# Substitutions in a nanobody designed against a Clostridium nucleotidyltransferase family protein

The target is a nucleotidyltransferase family protein from Clostridium, or possibly one domain of it.

Target sequence: MLKREDIMEILEELNFPKEHYWVLAGASLVMHGVKNETRDIDLGCSKFLFESLIKNGYKPIVLKNSSRVIRVNEGLEIFEEWNVDNVELINNLPVGSLESIRKHKIKLGREKDLRDIELIDSFLQQK

The binder is a nanobody (VHH) with the starting sequence: EVQLVESGGGVVQPGGSLRLSCVASRIITRIRGTAWYRQTPGNQRDWLATIIGKKLISYADSVKGRFTVSRDNAKNTVYLQMNSLRPEDTALYYCRDLAYGYWGQGTLVTVSS

Co-folded model of the target and the binder:
């Protein structure tokens, strides 16, 4: 399980250009303080960064919906053009806004996504 | 210009052990996410292991249980501990920096009786 400090360390070591990716899903909730830990890191990225990774030897996987993903490691995936409305800097790292993450989880609608929406809403209620 | 330097290769008998080191050169101020590969003549480089940060570690099936990747940040070094070596582990071993994609020059491991 990965805590905030682990996520920060991993992303700093990969040193991807910060304007070209953003932290999503469970890892984004850890960065925002909504959760204490997550199993995986999911990143969205620009087409530019995705193509750069292919040139550096990463192999893309084409998903059922024709979108592409690169698995950097068993616990780290990068999705080409997984859109978010807003990106925030948290600990100098680009993270999808809670609003953007919540919107996507509503669209997915899985049981775990509904639980995450409740956590996000409780977190925002304190502000 | 070489950005990473491998060392620790040599000749060892089957069943033996070696520890390889990967040290960042002057341009890379600290070691970062690192992967180990090996290459035999006439073949592509085979991925062996990756370490990113302290916790994100993975291995190829061919070396799981025999090889261990680790790091010492104070020495700016990533290690590959190779145990239970076999003749088929004979290869040129490389480390690669994942942030920039740089390769080391390679260190030769020979496993023979």
């Amino acid at each position: 399980m990965l805590k905030r400090e682990d996520i920060m360390e991993i992303l700093e070591e990969l040193n991807f250009p910060k304007e070209h990716y953003w932290v999503l899903a469970g890892a984004s909730l850890v960065m925002h303080g909504v959760k204490n830990e997550t199993r995986d890191i999911d990143l969205g990225c620009s087409k530019f960064l995705f193509e750069s990774l292919i040139k550096n030897g990463y192999k893309p996987i084409v998903l059922k919906n024709s979108s592409r993903v690169i698995r950097v490691n068993e616990g780290l995936e990068i999705f080409e053009e997984w859109n978010v409305d807003n990106v925030e800097l948290i600990n100098n790292l680009p993270v999808g806004s809670l609003e953007s993450i919540r919107k996507h989880k509503i669209k997915l609608g899985r049981e775990k996504d509904l639980r995450d929406i409740e956590l996000i809403d409780s977190f925002l209620q304190q502000k | 210009e070489v950005q990473l330097v491998e060392s620790g290769g040599g000749v060892v008998q089957p069943g033996g052990s070696l520890r390889l080191s990967c040290v960042a050169s002057r341009i890379i101020t600290r070691i970062r996410g690192t992967a180990w590969y090996r290459q035999t003549p006439g073949n592509q480089r085979d991925w062996l292991a990756t370490i990113i940060g302290k916790k994100l570690i993975s291995y190829a099936d061919s070396v799981k249980g025999r090889f261990t990747v680790s790091r010492d940040n104070a020495k700016n070094t990533v290690y590959l501990q190779m145990n239970s070596l076999r003749p088929e582990d004979t290869a040129l071993y490389y480390c690669r920096d994942l942030a920039y994609g740089y390769w080391g020059q390679g260190t030769l491991v020979t496993v023979s009786s």

Numbering is sequential along each chain and follows no antibody scheme. The target site centres on a helix carrying acidic Asp6, Glu9 and Glu13 beside hydrophobic Ile10 and Leu14. It extends to the strand and loop segment from Val72 to Leu76, and to Asn56 and Tyr58.

The starting binder makes most of its contacts through the CDR2 loop, with others from CDR1, CDR3 and framework Arg71. All structures and changes in binding described here are computed, not measured. Each mutant is built from and compared with the reference, the best design up to that point.

## Ile52Thr, Gly53Asn and Leu56Ile

Threonine in place of Ile52, asparagine in place of Gly53 and isoleucine in place of Leu56 are together predicted to be very harmful. In the reference CDR2, Ile52 and Leu56 cover target Ile10 and its neighbours, while the Gly53 backbone hydrogen-bonds to target Glu13. The mutant has no reliable bound structure, so lost hydrophobic contact and crowding are only possible causes.

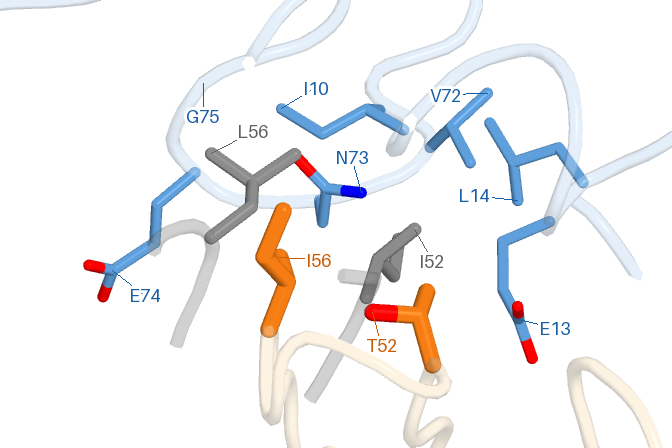
Substitutions at binder positions 52 and 56, with old side chains gray and new ones orange, near target Ile10, Leu14 and Asn73 in blue. Throughout, dashed lines are the polar contacts of just the one model drawn; the text goes by what most predictions agree on, which may be fewer bonds.

## Lys55Asp and Ala99Asn

With aspartate in place of Lys55 and asparagine in place of Ala99, predicted binding is much weaker. CDR2 Lys55 forms a salt bridge with target Asp6, whereas CDR3 Ala99 only grazes the target. The mutant cannot be placed with confidence. Repulsion between the aspartates is plausible, but neither substitution is tested alone.

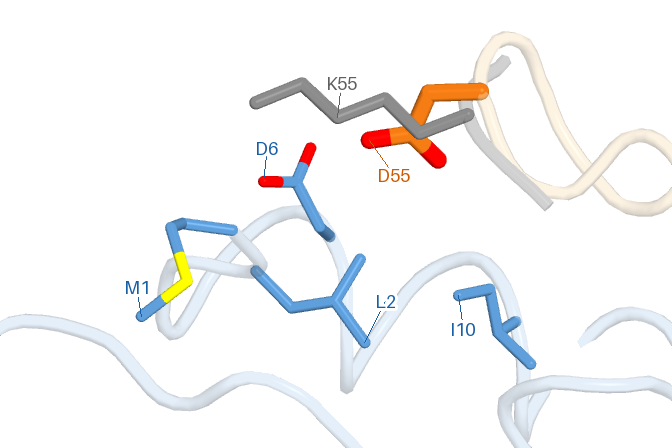
Aspartate in place of Lys55, overlaid on the reference pose near target Leu2 and Asp6.

## Arg32Tyr, Gly53His and Ser58Thr

Tyrosine in place of Arg32, histidine in place of Gly53 and threonine in place of Ser58 make predicted binding far weaker. Binder Arg32 and Gly53 both meet target Glu13 in the reference, and Ser58 hydrogen-bonds to target Asn73. Histidine may not fit where glycine does, though no dependable pose confirms this.

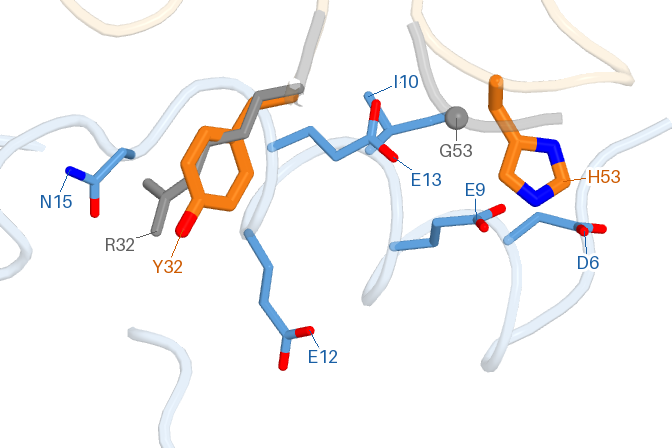
Tyrosine in place of Arg32 and histidine in place of Gly53, overlaid on the reference pose near target Glu9 and Glu13.

## Gly33Pro, Leu98Phe and Ala99Ser

Combining proline in place of Gly33, phenylalanine in place of Leu98 and serine in place of Ala99 is predicted to be very harmful. The original CDR3 pair has little target contact, but the backbone of CDR1 Gly33 hydrogen-bonds to target Glu13. Proline lacks the amide hydrogen for that bond, which may help explain why no convincing complex emerges.

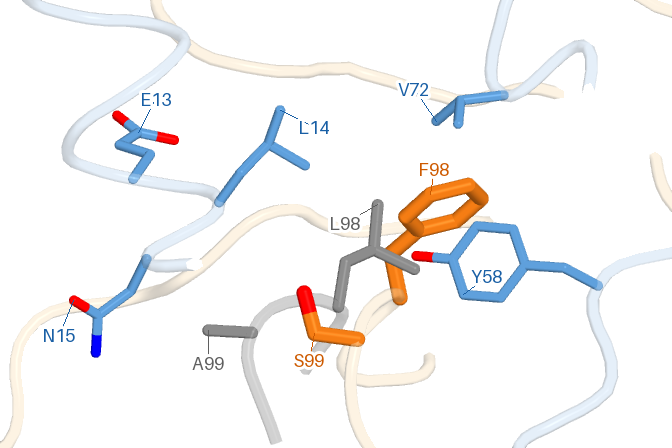
Phenylalanine in place of Leu98 and serine in place of Ala99, near target Leu14, Asn15 and Tyr58.

## Arg32Gly and Gly53Asp

The mutant with glycine in place of Arg32 and aspartate in place of Gly53 has much weaker predicted binding. Both original residues contact target Glu13. The new contacts are uncertain, but removing a positive charge and adding a negative one probably suits the acidic helix poorly.

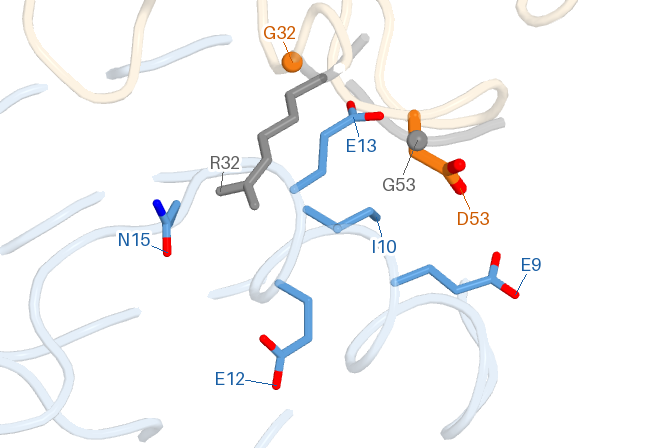
Glycine in place of Arg32 and aspartate in place of Gly53, near target Glu9, Glu12 and Glu13.

## Ile52Glu, Lys54His and Ala99Leu

Glutamate in place of Ile52, histidine in place of Lys54 and leucine in place of Ala99 are jointly predicted to be very harmful. Binder Ile52 normally rests on target Ile10 and Leu14, and Lys54 on target Glu9. Burying a charge at position 52 could be costly, although the mutant's pose is unresolved.

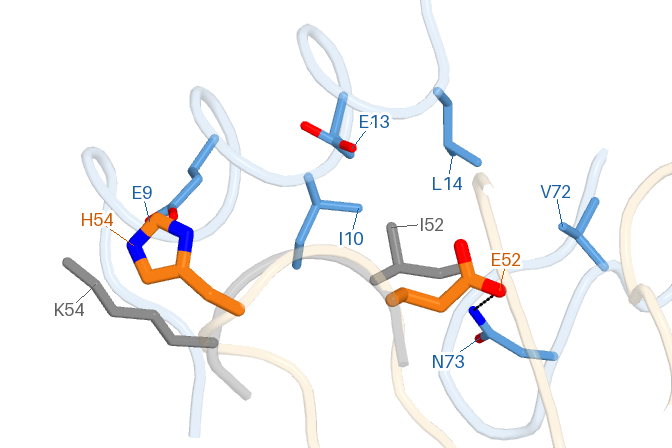
Glutamate in place of Ile52 and histidine in place of Lys54, near target Glu9, Ile10 and Leu14.

## Gly33Ser

Serine in place of Gly33 makes predicted binding far weaker and leaves no trustworthy pose. Since even this small side chain is disfavoured, the backbone's approach to target Glu13 may require glycine's size or conformational freedom.

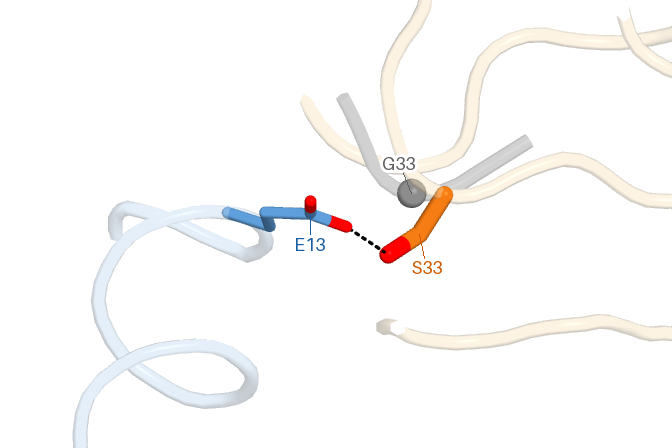
Serine in place of Gly33, beside target Glu13.

## Leu98Phe

Phenylalanine in place of Leu98 is predicted to be harmful. Leucine only brushes target Leu14 and Tyr58, whereas the ring settles against target Tyr58 and Val72. However, binder Ser58 loses its hydrogen bond to target Asn73, so added CDR3 packing may come at the expense of CDR2.

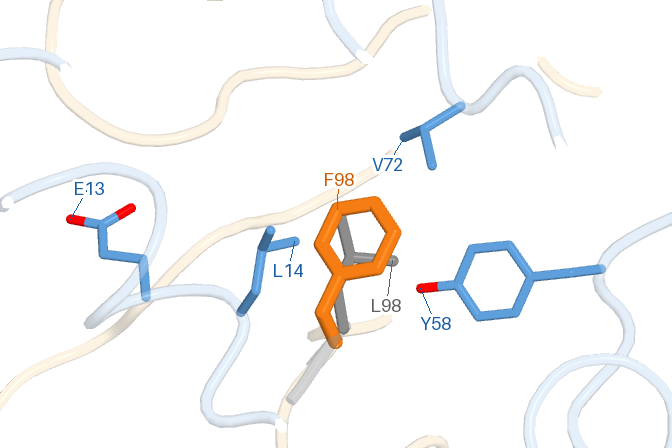
Phenylalanine in place of Leu98, near target Tyr58 and Val72.

## Gly33Leu and Ile52Leu

With leucine in place of both Gly33 and Ile52, predicted binding is much weaker. The original residues engage target Glu13, Ile10 and Leu14, and the mutant has no credible placement. Given the serine result, losing Gly33 could suffice, so the effect of Leu52 remains unknown.

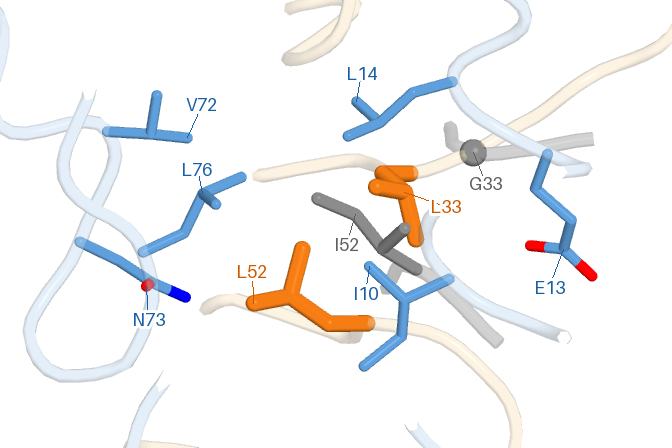
Leucine in place of Gly33 and Ile52, near target Ile10, Glu13 and Leu14.

## Leu98Asp

Aspartate in place of Leu98 is predicted to be harmless, with binding about unchanged, and is not kept. It makes no lasting target contact. Binder Arg96 loses its hydrogen bond to the backbone of target Asn56, perhaps offset by gains that include a salt bridge from binder Arg71 to target Glu9.

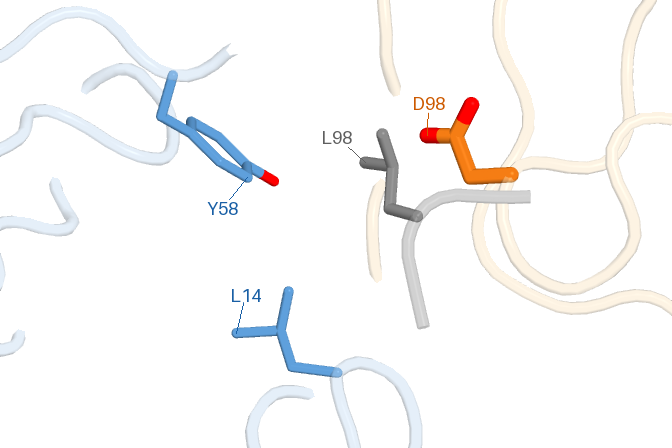
Aspartate in place of Leu98, with target Leu14 and Tyr58.

## Lys54Asn

Asparagine in place of Lys54 leaves predicted binding about the same, and the reference stands. The backbone hydrogen bond to target Glu9 persists, while a side-chain hydrogen bond replaces lysine's packing there. Binder Ile52 also gains contact with target Asn73, without evident net benefit.

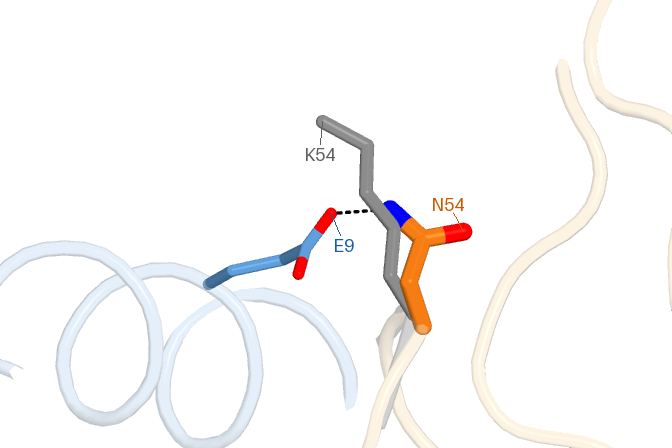
Asparagine in place of Lys54, beside target Glu9.

## Arg32Glu

Glutamate in place of Arg32 is predicted to be very harmful. The arginine lies against target Glu13, so reversing its charge probably brings repulsion from the acidic helix. The mutant's position is too uncertain to show this directly.

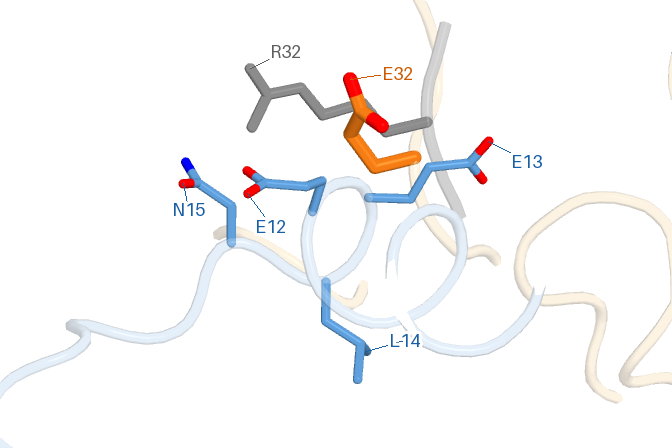
Glutamate in place of Arg32, near target Glu12 and Glu13.

## Thr50Gly and Lys54Arg

With glycine in place of Thr50 and arginine in place of Lys54, predicted binding is stronger, and both substitutions enter the reference. Arg54 keeps the backbone hydrogen bond to target Glu9 and adds a salt bridge to it. Binder position 50 still only skims target Asn73, which binder Ile52 now packs against. The salt bridge is a plausible contributor, but its effect cannot be separated from that of Gly50.

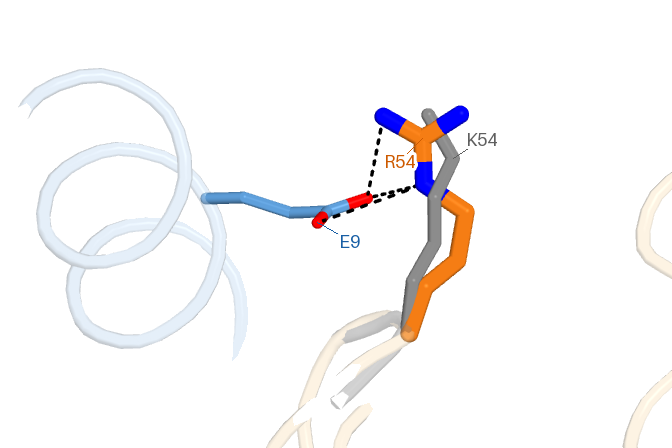
Arginine in place of Lys54, beside target Glu9.

## Arg54Glu, Ile57Arg and Leu98Phe

Glutamate in place of Arg54, arginine in place of Ile57 and phenylalanine in place of Leu98 give far weaker predicted binding. The salt bridge to target Glu9 becomes a close pairing of negative charges. Binder Ile52 loses its packing with target Leu14, as does binder Leu56 with target Gly75 and Leu76. Position 57 remains peripheral, and the new contacts of Phe98 with target Leu14, Tyr58 and Val72 apparently cannot compensate.

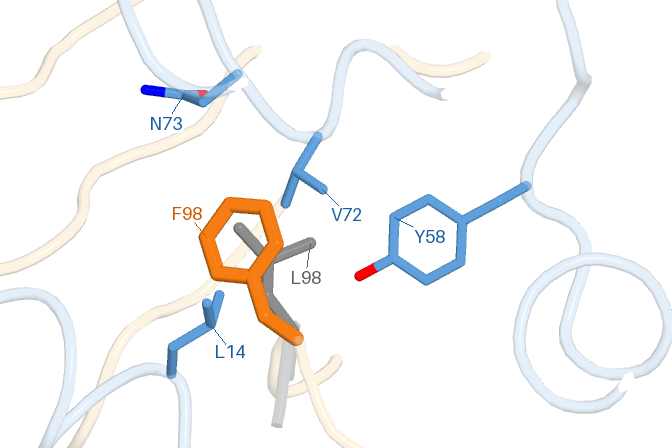
Phenylalanine in place of Leu98, near target Leu14, Tyr58 and Val72.

## Arg32Gln and Leu98Ile

Glutamine in place of Arg32 with isoleucine in place of Leu98 is predicted to be harmful. Glutamine lies against target Glu13, which arginine touches only lightly in this reference, and isoleucine is as loosely engaged as leucine. These contacts do not explain the decline.

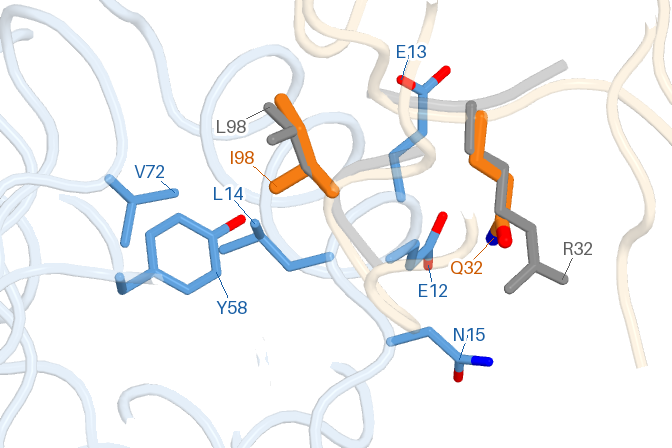
Glutamine in place of Arg32 and isoleucine in place of Leu98, near target Glu13, Leu14 and Tyr58.

## Gly33Arg and Arg96His

Arginine in place of Gly33 and histidine in place of Arg96 make predicted binding much weaker. The replaced residues hydrogen-bond to target Glu13 and the backbone of target Asn56, respectively, and no reliable complex is found without them. The outcome fits a need for Gly33, though His96 may contribute.

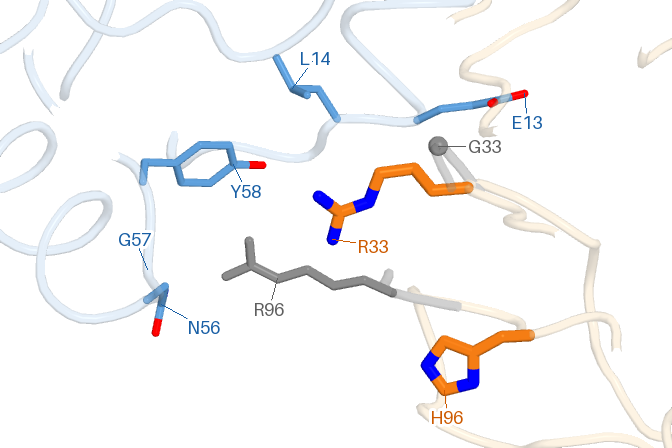
Arginine in place of Gly33 and histidine in place of Arg96, near target Glu13 and Asn56.

## Leu98Tyr

Tyrosine in place of Leu98 is predicted to be helpful and joins Gly50 and Arg54 in the reference. Its ring packs against target Leu14 and Val72, probably covering hydrophobic surface that leucine hardly reaches. A ring alone does not explain the gain, since phenylalanine is predicted to be harmful in the starting design. Unlike that mutant, this one preserves the bond between binder Ser58 and target Asn73.

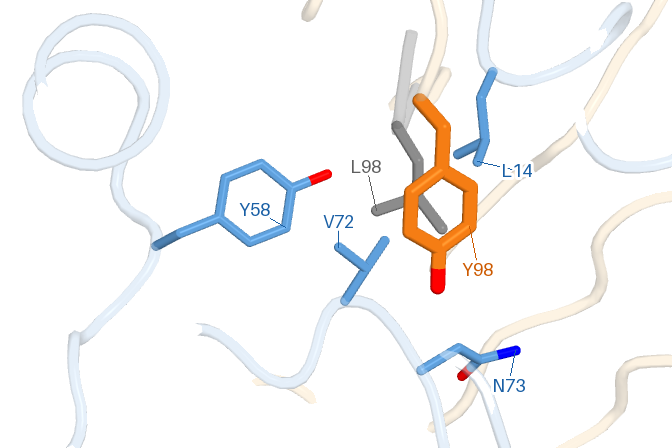
Tyrosine in place of Leu98, near target Leu14 and Val72.

## Ile57Lys, Tyr98Phe and Ala99Ser

With lysine in place of Ile57, phenylalanine in place of Tyr98 and serine in place of Ala99, predicted binding is far weaker. Phe98 retains the packing with target Leu14 and Val72, and binder positions 57 and 99 stay marginal. The contacts leave this large loss unexplained.

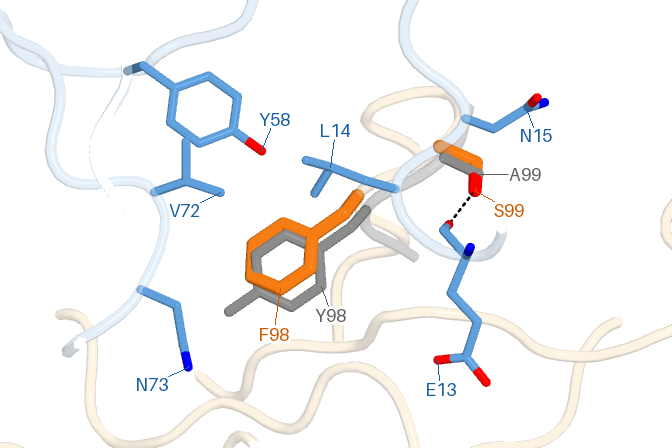
Phenylalanine in place of Tyr98 and serine in place of Ala99, near target Leu14, Asn15 and Val72.

## Thr29Gly, Arg32Tyr and Tyr98Leu

Glycine in place of Thr29, tyrosine in place of Arg32 and leucine in place of Tyr98 are together predicted to be helpful, and this mutant becomes the reference. Position 29 has no persistent target contact before or after, Tyr32 takes over the packing against target Glu13, and Leu98 packs against target Leu14 but not Val72.

Elsewhere, binder Arg30 gains a salt bridge to target Glu12 and binder Gly33 gains a hydrogen bond to the backbone of target Glu13, while binder Tyr100 loses its bond to target Asn15. A better-seated CDR1 may outweigh the CDR3 losses, but no single substitution can be credited.

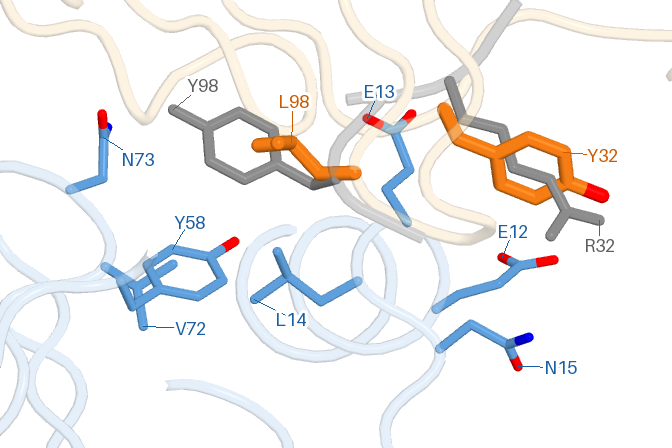
Tyrosine in place of Arg32 and leucine in place of Tyr98, near target Glu13, Leu14 and Val72.

## Gly29, Tyr32, Gly50 and Arg54 together

The best design overall carries Gly29, Tyr32, Gly50 and Arg54, with position 98 back at leucine. Its predicted binding is much stronger than that of the starting design, and its interface is modelled with confidence.

Final sequence: EVQLVESGGGVVQPGGSLRLSCVASRIIGRIYGTAWYRQTPGNQRDWLAGIIGRKLISYADSVKGRFTVSRDNAKNTVYLQMNSLRPEDTALYYCRDLAYGYWGQGTLVTVSS

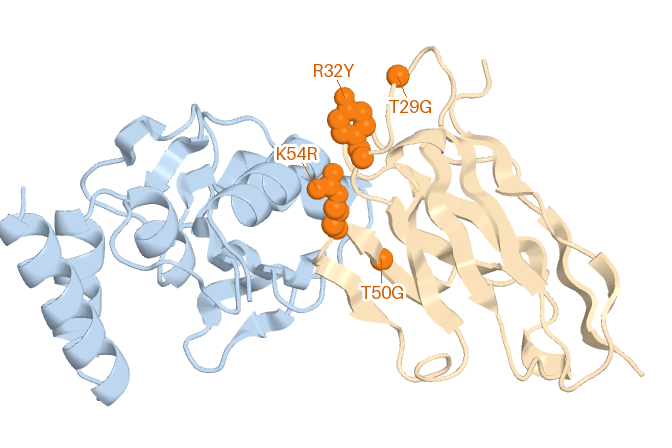
The final complex, with the target pale blue, the binder pale orange and side chains that differ from the start as orange spheres.

The predictions favour a binder that meets the acidic helix with positive side chains: Lys55 at target Asp6, Arg54 at Glu9, Arg30 at Glu12 and Glu13, and Arg71 at Glu13. They also favour glycine at binder positions 33 and 53, whose backbones bond to target Glu13, although only position 33 is tested alone. Aliphatic Ile52 and Leu56 on the binder cover the target's Ile10, Leu14 and Leu76, while binder Ser58 and Arg96 supply hydrogen bonds to target Asn73 and Asn56. Binder position 32 accommodates arginine or tyrosine, and position 98 leucine or tyrosine, depending on the surrounding sequence.

The predictions argue against replacing Gly33 and against acidic side chains facing the helix, directly at binder position 32 and, from combined substitutions only, at positions 52 to 55. They also disfavour added CDR3 packing when it comes with the loss of CDR2 contacts.